Our target was a metalloprotease from Thermoprotei, possibly just one domain of it.

Target sequence: MIKDVNKIIISRKIINEITSRSDLDKESCGFLAGDLDKNHVIIKEYFFVKNISRSSYEFIMDPYDMLRVIKEIESRGMKIVGLFHTHLGHHPNPSYKDLEGMRSWPIPWLIIDKFSGEYRAWIKSDDKLKSIEIEVVD

Starting binder: MTKKQIAFILNKLAKKVWGPDHPPFYSDIDTATIEELIEQLDTFDSDDLSDDNYQFLKSKLEELL

Every structure and every change in binding here came from a computer model, and none was measured.

## Candidate 1: K12G and V17I

We began in the binder's first helix with K12G and V17I. Lys12 had rested against the target's Pro63, while Val17 only grazed the target's Tyr64. Engineered into the starting binder, these swaps tightened predicted binding.

Gly12 and Ile17 made only glancing contact with those same partners. Perhaps shedding the long lysine relieved crowding near Pro63, though we could not credit either swap alone. Both were kept, and this became the reference, the design to build on and compare against.

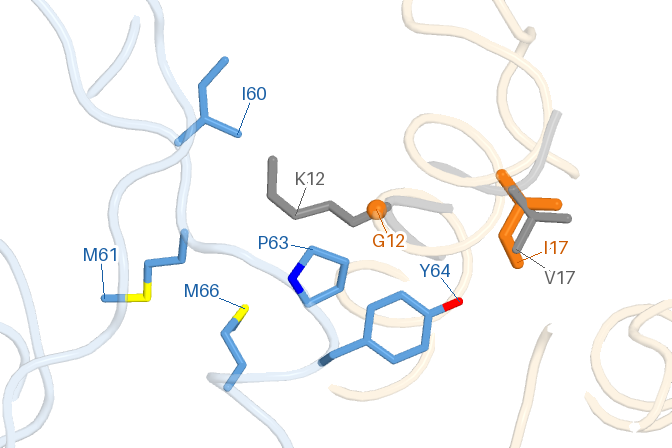
K12G and V17I near the target's Pro63 and Tyr64, with old side chains gray, new ones orange and target residues blue. Here and below, any dashes link polar atoms that lie close in one sampled model; the text counts only contacts that most of the models share.

## Candidate 2: D48E and N53D

Next came D48E, in a binder loop, and N53D, in the third helix. Asp48 had made a backbone hydrogen bond to the target's Tyr64, while Asn53 touched the target's Leu67 and hydrogen-bonded to its Lys71. Introducing the pair lowered predicted affinity.

Glu48 kept the backbone bond and Asp53 formed a salt bridge with Lys71, but the binder's Lys4 lost the target's Ser104. A new charge pair evidently guaranteed no gain, and the reference stood.

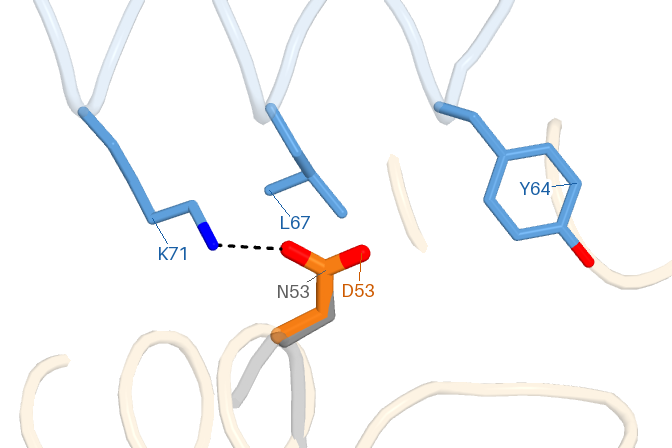
N53D beside the target's Tyr64, Leu67 and Lys71.

## Candidate 3: I38F and D42N

I38F and D42N sat in the binder's second helix, where neither original residue had a lasting contact with the target. Carrying them, the binder was predicted to bind better than the reference.

The new residues made no lasting contact either, so the interface did not explain the gain. An effect on the binder's own fold was one possibility. Both swaps joined K12G and V17I in the new reference.

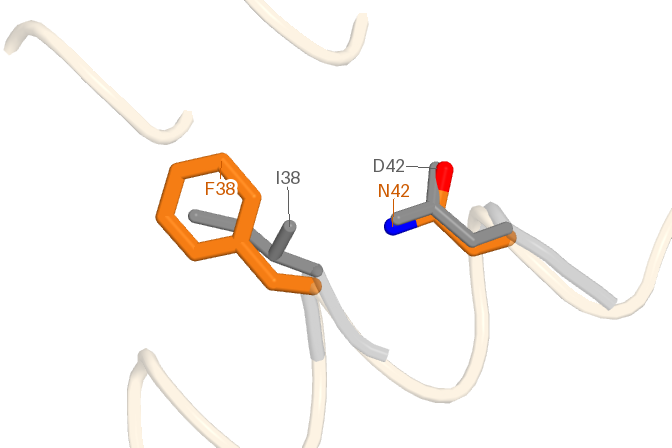
I38F and D42N, with no target residue near enough to draw.

## Candidate 4: L57H and K60R

L57H and K60R changed the third helix, where Leu57 had leaned on the target's Leu67 and Lys60 had formed a salt bridge with its Glu74. Built into the reference, they greatly loosened modelled binding.

The binder shifted, and both new residues met the target's Tyr64, the histidine through hydrogen bonds. Other contacts appeared, but salt bridges to the target's Arg103 and Lys71 vanished. Replacing a greasy leucine with a polar ring may have unseated the helix, although arginine could have contributed.

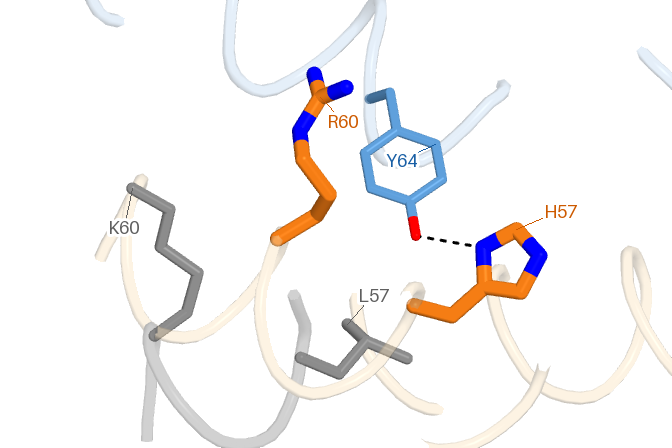
L57H and K60R near the target's Tyr64, with the old binder laid onto the new pose.

## Candidate 5: M1R and N53R

M1R replaced the binder's first residue, which had touched the target's Ile70, and N53R replaced the asparagine beside the target's Leu67 and Lys71. Introducing these arginines sharply lowered predicted affinity.

The binder could no longer be placed reliably, leaving us no contacts to interpret. A long, positive side chain near Lys71 might have been repelled, but that remained a guess.

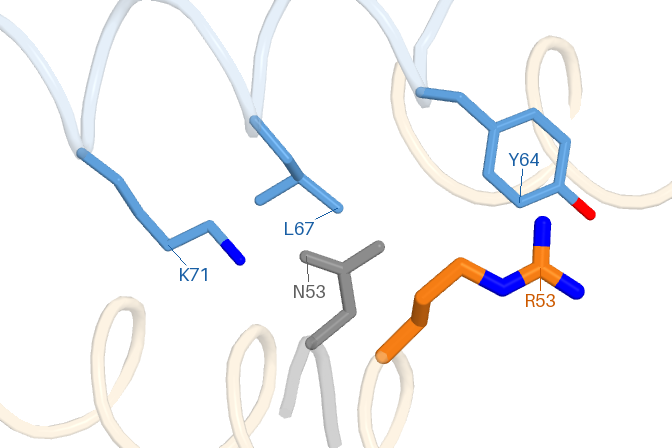
N53R laid onto the earlier design's pose, near the target's Tyr64, Leu67 and Lys71.

## Candidate 6: I9M and F56V

Here I9M, in the first helix, accompanied F56V, in the third. Ile9 had touched the target's Leu67, and Phe56 had spread across its Leu67, Ile70, Lys71 and Glu74. With both swaps, the binder was expected to bind far worse than the reference.

Met9 added the target's Met66 to its reach, but Val56 retained only Lys71. The likeliest problem was that a small valine could not cover the surface an aromatic ring had covered.

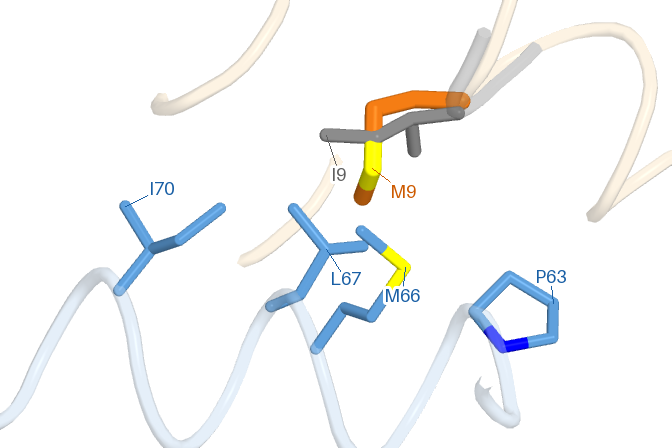
I9M among the target's Pro63, Met66, Leu67 and Ile70.

## Candidate 7: K16A and N53D

K16A removed a first-helix lysine that had formed a salt bridge with the target's Asp62 and lain against its Pro63 and Tyr64. N53D again replaced the hydrogen-bond partner of the target's Lys71. Engineered into the reference, the pair roughly preserved predicted binding, and was not adopted.

Ala16 scarcely reached the target, while Asp53 paired with Lys71. Either the bridge to Asp62 was dispensable or the new one compensated. This also made D48E the likelier liability in candidate 2.

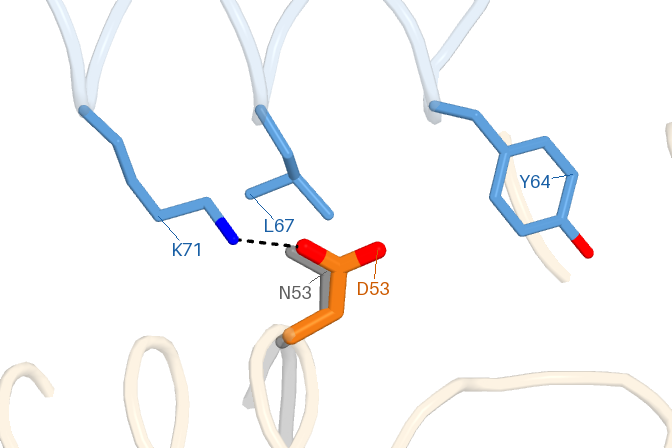
N53D with the target's Tyr64, Leu67 and Lys71.

## Candidate 8: K16V and N53D

K16V and N53D revisited the same sites, the lysine by the target's Asp62, Pro63 and Tyr64, and the asparagine by its Leu67 and Lys71. Introducing them kept computed affinity about level.

Val16 touched only Pro63. Asp53 again bridged to Lys71, but the binder's Asp52 lost its own bridge there, suggesting that neighbouring acids could simply trade one partner. The reference stayed.

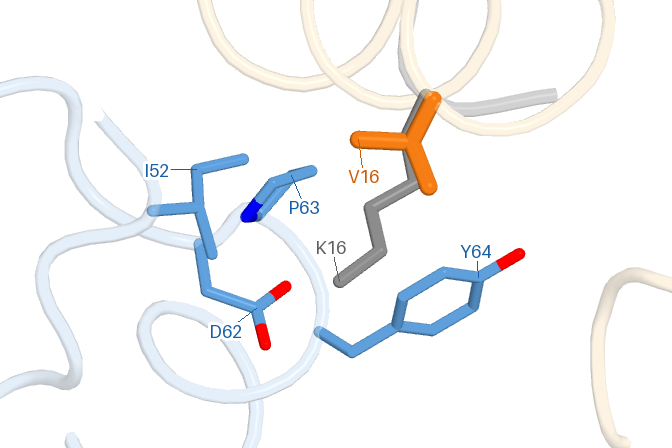
K16V facing the target's Ile52, Asp62, Pro63 and Tyr64.

## Candidate 9: K4I and L57F

K4I changed a first-helix residue lying against the target's Ser104, and L57F changed the leucine on the target's Leu67. Carrying these, the binder was predicted to bind much worse than the reference.

Both new residues kept the old partners, so the contacts offered no explanation. Phenylalanine may have been too bulky for the leucine's space, or the lost lysine may have mattered.

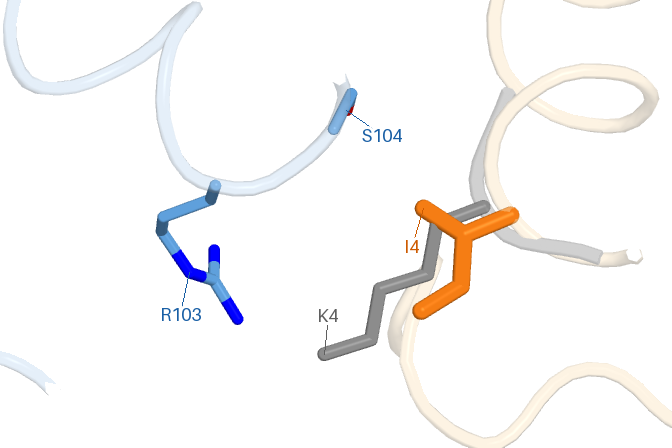
K4I next to the target's Arg103 and Ser104.

## Candidate 10: I29V and F56V

I29V shortened a loop residue that had brushed the target's Arg103 and Ser104, while F56V again removed the ring spanning the target helix from Leu67 to Glu74. Placed in the reference, they loosened predicted binding.

Val29 just skimmed Ser104, which the binder's Lys4 no longer touched, and Val56 again held only the target's Lys71. Seeing that footprint shrink in two weaker candidates strengthened the case for a ring at position 56.

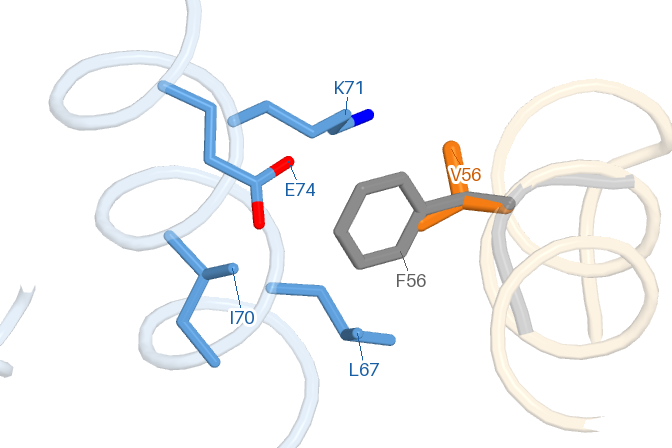
F56V opposite the target's Leu67, Ile70, Lys71 and Glu74.

## Candidate 11: F8L and N53Q

Then came F8L and N53Q. Phe8, in the first helix, had nestled among the target's Met66, Ser104 and Trp105, and Asn53 had hydrogen-bonded to its Lys71. Introducing both cut modelled affinity steeply.

Leu8 kept only Trp105, and Gln53 lost the hydrogen bond. The binder's Gln5 gained a bond to the backbone of Ser104, but its Lys4 and Ile9 lost their packing. Leucine was probably too small and glutamine perhaps too long, though we could not separate the two.

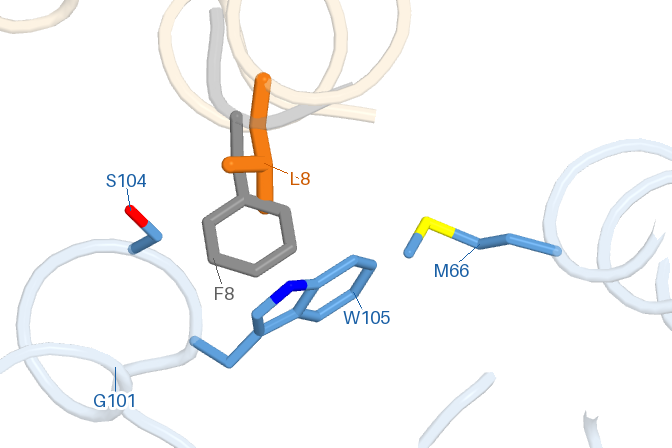
F8L amid the target's Met66, Gly101, Ser104 and Trp105.

## Candidate 12: F8M and F56Q

F8M and F56Q replaced the ring by the target's Met66 and Trp105 and the ring over its Leu67 and Ile70. So altered, the binder was computed to bind far worse than the reference.

Met8 kept the old partners. Gln56 hydrogen-bonded to the backbone of Leu67 but gave up the target's Ile70 and Glu74, and the binder's Asn53 lost its hydrogen bond. Flexible side chains seemed poor substitutes for broad, rigid rings.

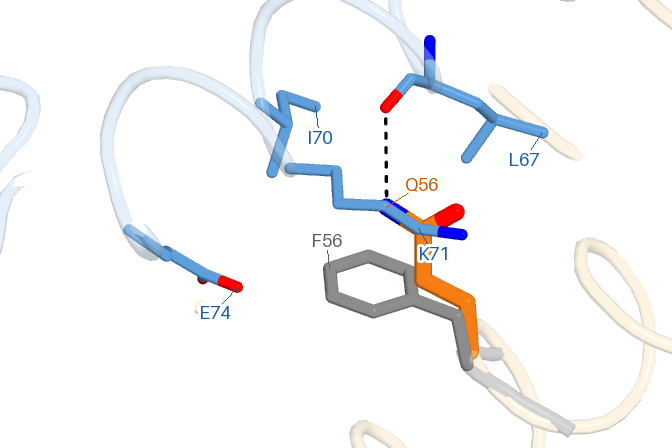
F56Q against the target's Leu67, Ile70, Lys71 and Glu74.

## Candidate 13: I9V and L57F

I9V and L57F altered residues that had met the target's Leu67 from the first and third helices. Engineered into the reference, they weakened predicted binding by a wide margin.

Phe57 stayed on Leu67, Val9 touched the target's Met66 instead, and the binder's Asp52 lost its bridge to the target's Lys71. The fit around Leu67 apparently depended on shape as well as greasiness.

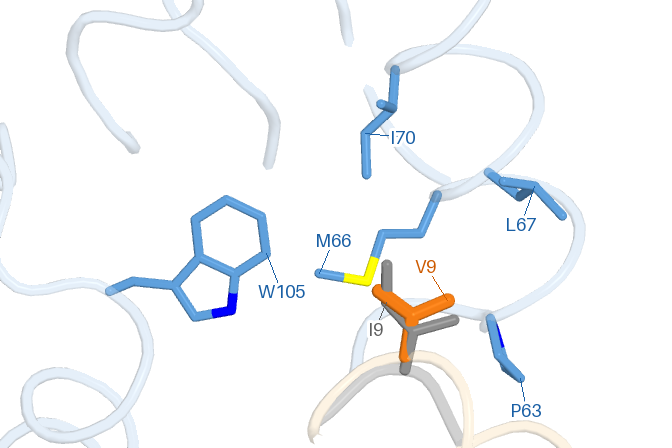
I9V near the target's Met66, Leu67 and Trp105.

## Candidate 14: A14S and I34V

A14S, in the first helix, and I34V, in the second, involved residues with no persistent target contact. Introducing them left expected affinity about the same.

Neither replacement engaged the target, and such modest changes away from the interface were presumably easy to accommodate. They were not carried forward.

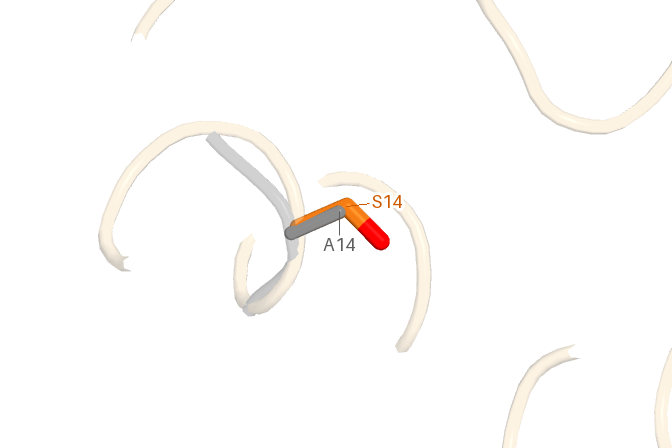
A14S, with no target residue close enough to show.

## Candidate 15: I29V and L57F

I29V and L57F now appeared together. Ile29 had lightly touched the target's Arg103 and Ser104, and Leu57 had sat on its Leu67. Carrying both, the binder was predicted to bind worse than the reference.

Those contacts survived, and the binder's Ile9 even gained the target's Trp105, so the loss had no visible cause. Still, every candidate containing L57F had fallen behind, which suggested that the ring fitted poorly.

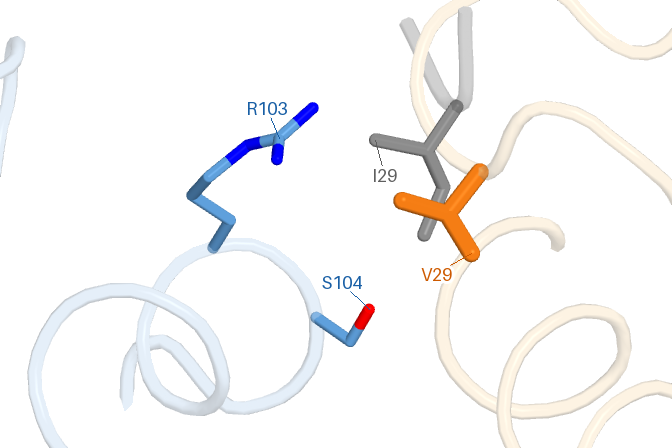
I29V alongside the target's Arg103 and Ser104.

## Candidate 16: G12S and K16V

G12S and K16V took us back to the first helix. Gly12 had hardly reached the target's Pro63, while Lys16 had engaged its Asp62, Pro63 and Tyr64. Built into the reference, the swaps essentially preserved modelled binding.

Both new residues rested on Pro63. With no replacement salt bridge this time, the one to Asp62 looked dispensable, and a small serine seemed acceptable at position 12. The reference was unchanged.

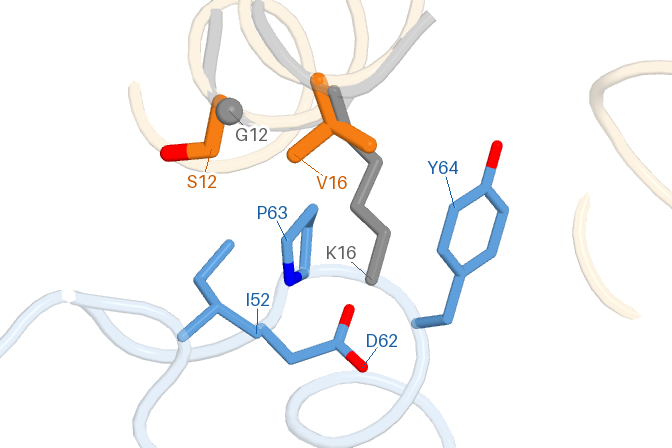
G12S and K16V by the target's Ile52, Asp62, Pro63 and Tyr64.

## Candidate 17: K4Y and F56Y

K4Y replaced the lysine on the target's Ser104, and F56Y added a hydroxyl to the ring covering its Leu67, Ile70, Lys71 and Glu74. Introducing the tyrosines kept predicted affinity near that of the reference, which stayed in place.

Tyr4 only grazed Ser104. Tyr56 held most of the old footprint and hydrogen-bonded to Glu74, although both it and the binder's Met1 lost Ile70. Retaining a ring plausibly preserved packing that valine and glutamine could not.

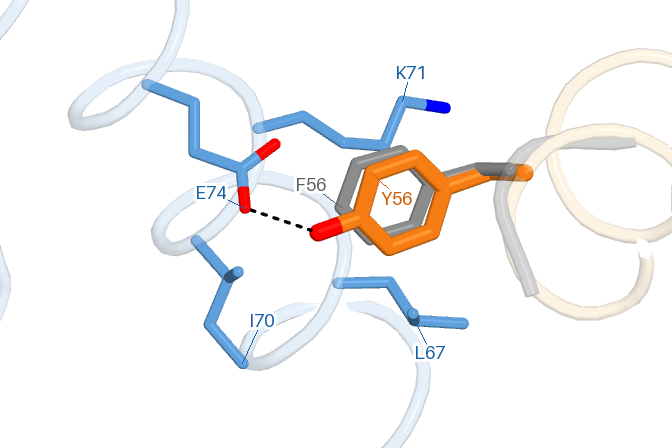
F56Y with the target's Leu67, Ile70, Lys71 and Glu74.

## Candidate 18: L13F and D48S

L13F enlarged a first-helix leucine lying on the target's Pro63 and Tyr64, and D48S changed the loop residue with a backbone bond to that tyrosine. With these swaps, the binder was expected to bind worse than the reference.

Phe13 additionally reached the target's Leu67, and Ser48 kept the bond, so no lost contact explained the result. Crowding was possible, as was a role for aspartate in shaping the loop.

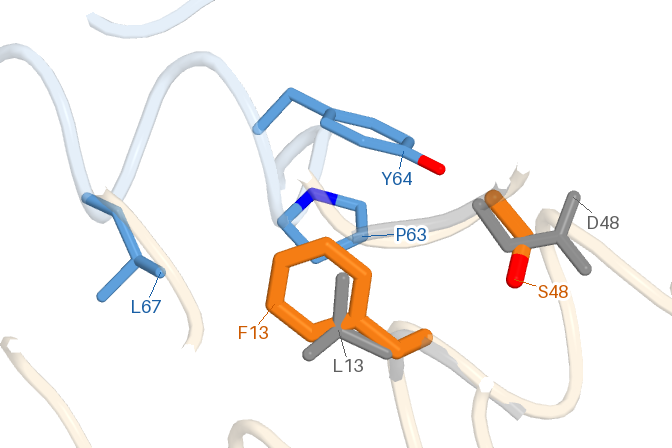
L13F and D48S around the target's Pro63, Tyr64 and Leu67.

## Candidate 19: L13V and L57N

L13V and L57N replaced the leucine on the target's Pro63 and Tyr64 and the leucine on its Leu67. Engineered into the reference, they severely loosened predicted binding.

No trustworthy arrangement of the complex emerged. Shrinking one leucine and making the other polar may have removed too much hydrophobic surface, but we had no contacts to confirm it.

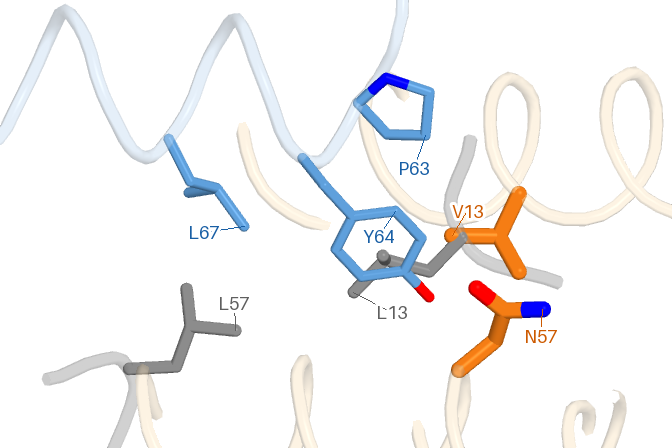
L13V and L57N, drawn with the target's Pro63, Tyr64 and Leu67.

## What the predictions favored

The best design overall was candidate 3, carrying K12G, V17I, I38F and D42N. Its interface was confidently modelled, and it was predicted to bind far better than the starting binder.

Final binder: MTKKQIAFILNGLAKKIWGPDHPPFYSDIDTATIEELFEQLNTFDSDDLSDDNYQFLKSKLEELL

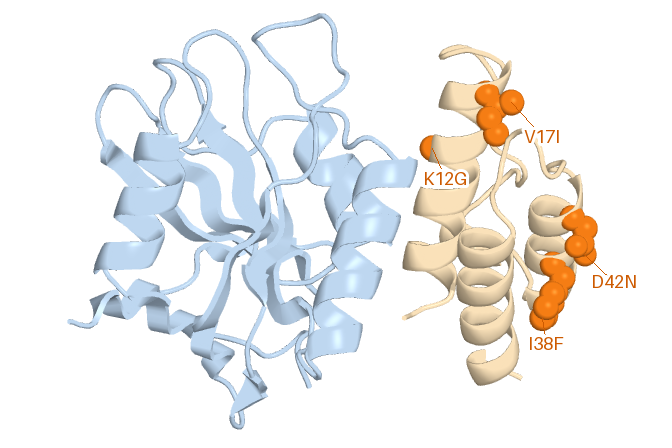
The whole final complex, with the target pale blue, the binder pale orange and side chains that differ from the start as orange spheres.

So what did this target want? The predictions favored a closely fitted hydrophobic face on the binder's first and third helices. That meant aromatic rings at binder position 8, against the target's Met66, Ser104 and Trp105, and at position 56, across its Leu67, Ile70, Lys71 and Glu74, where tyrosine also appeared acceptable. It meant branched aliphatic residues between them, with Ile9 and Leu57 on the target's Leu67, and Leu13 on its Pro63 and Tyr64.

Around that core, the best design matched the target's charges. The binder's Asp28 and Asp30 met the target's Arg103, Asp52 and Asn53 met its Lys71, and Lys60 met its Glu74, while Asp48 made the backbone bond to its Tyr64. The binder's Lys16 looked replaceable, and a small residue seemed to suit position 12.

Because swaps came in pairs, these preferences remained inferences. Still, the predictions argued against removing either ring, resizing the core aliphatic residues or making position 57 polar, and new hydrogen bonds did not rescue disturbed packing. The predicted gains came at the edge of the interface and away from it, with the core left intact.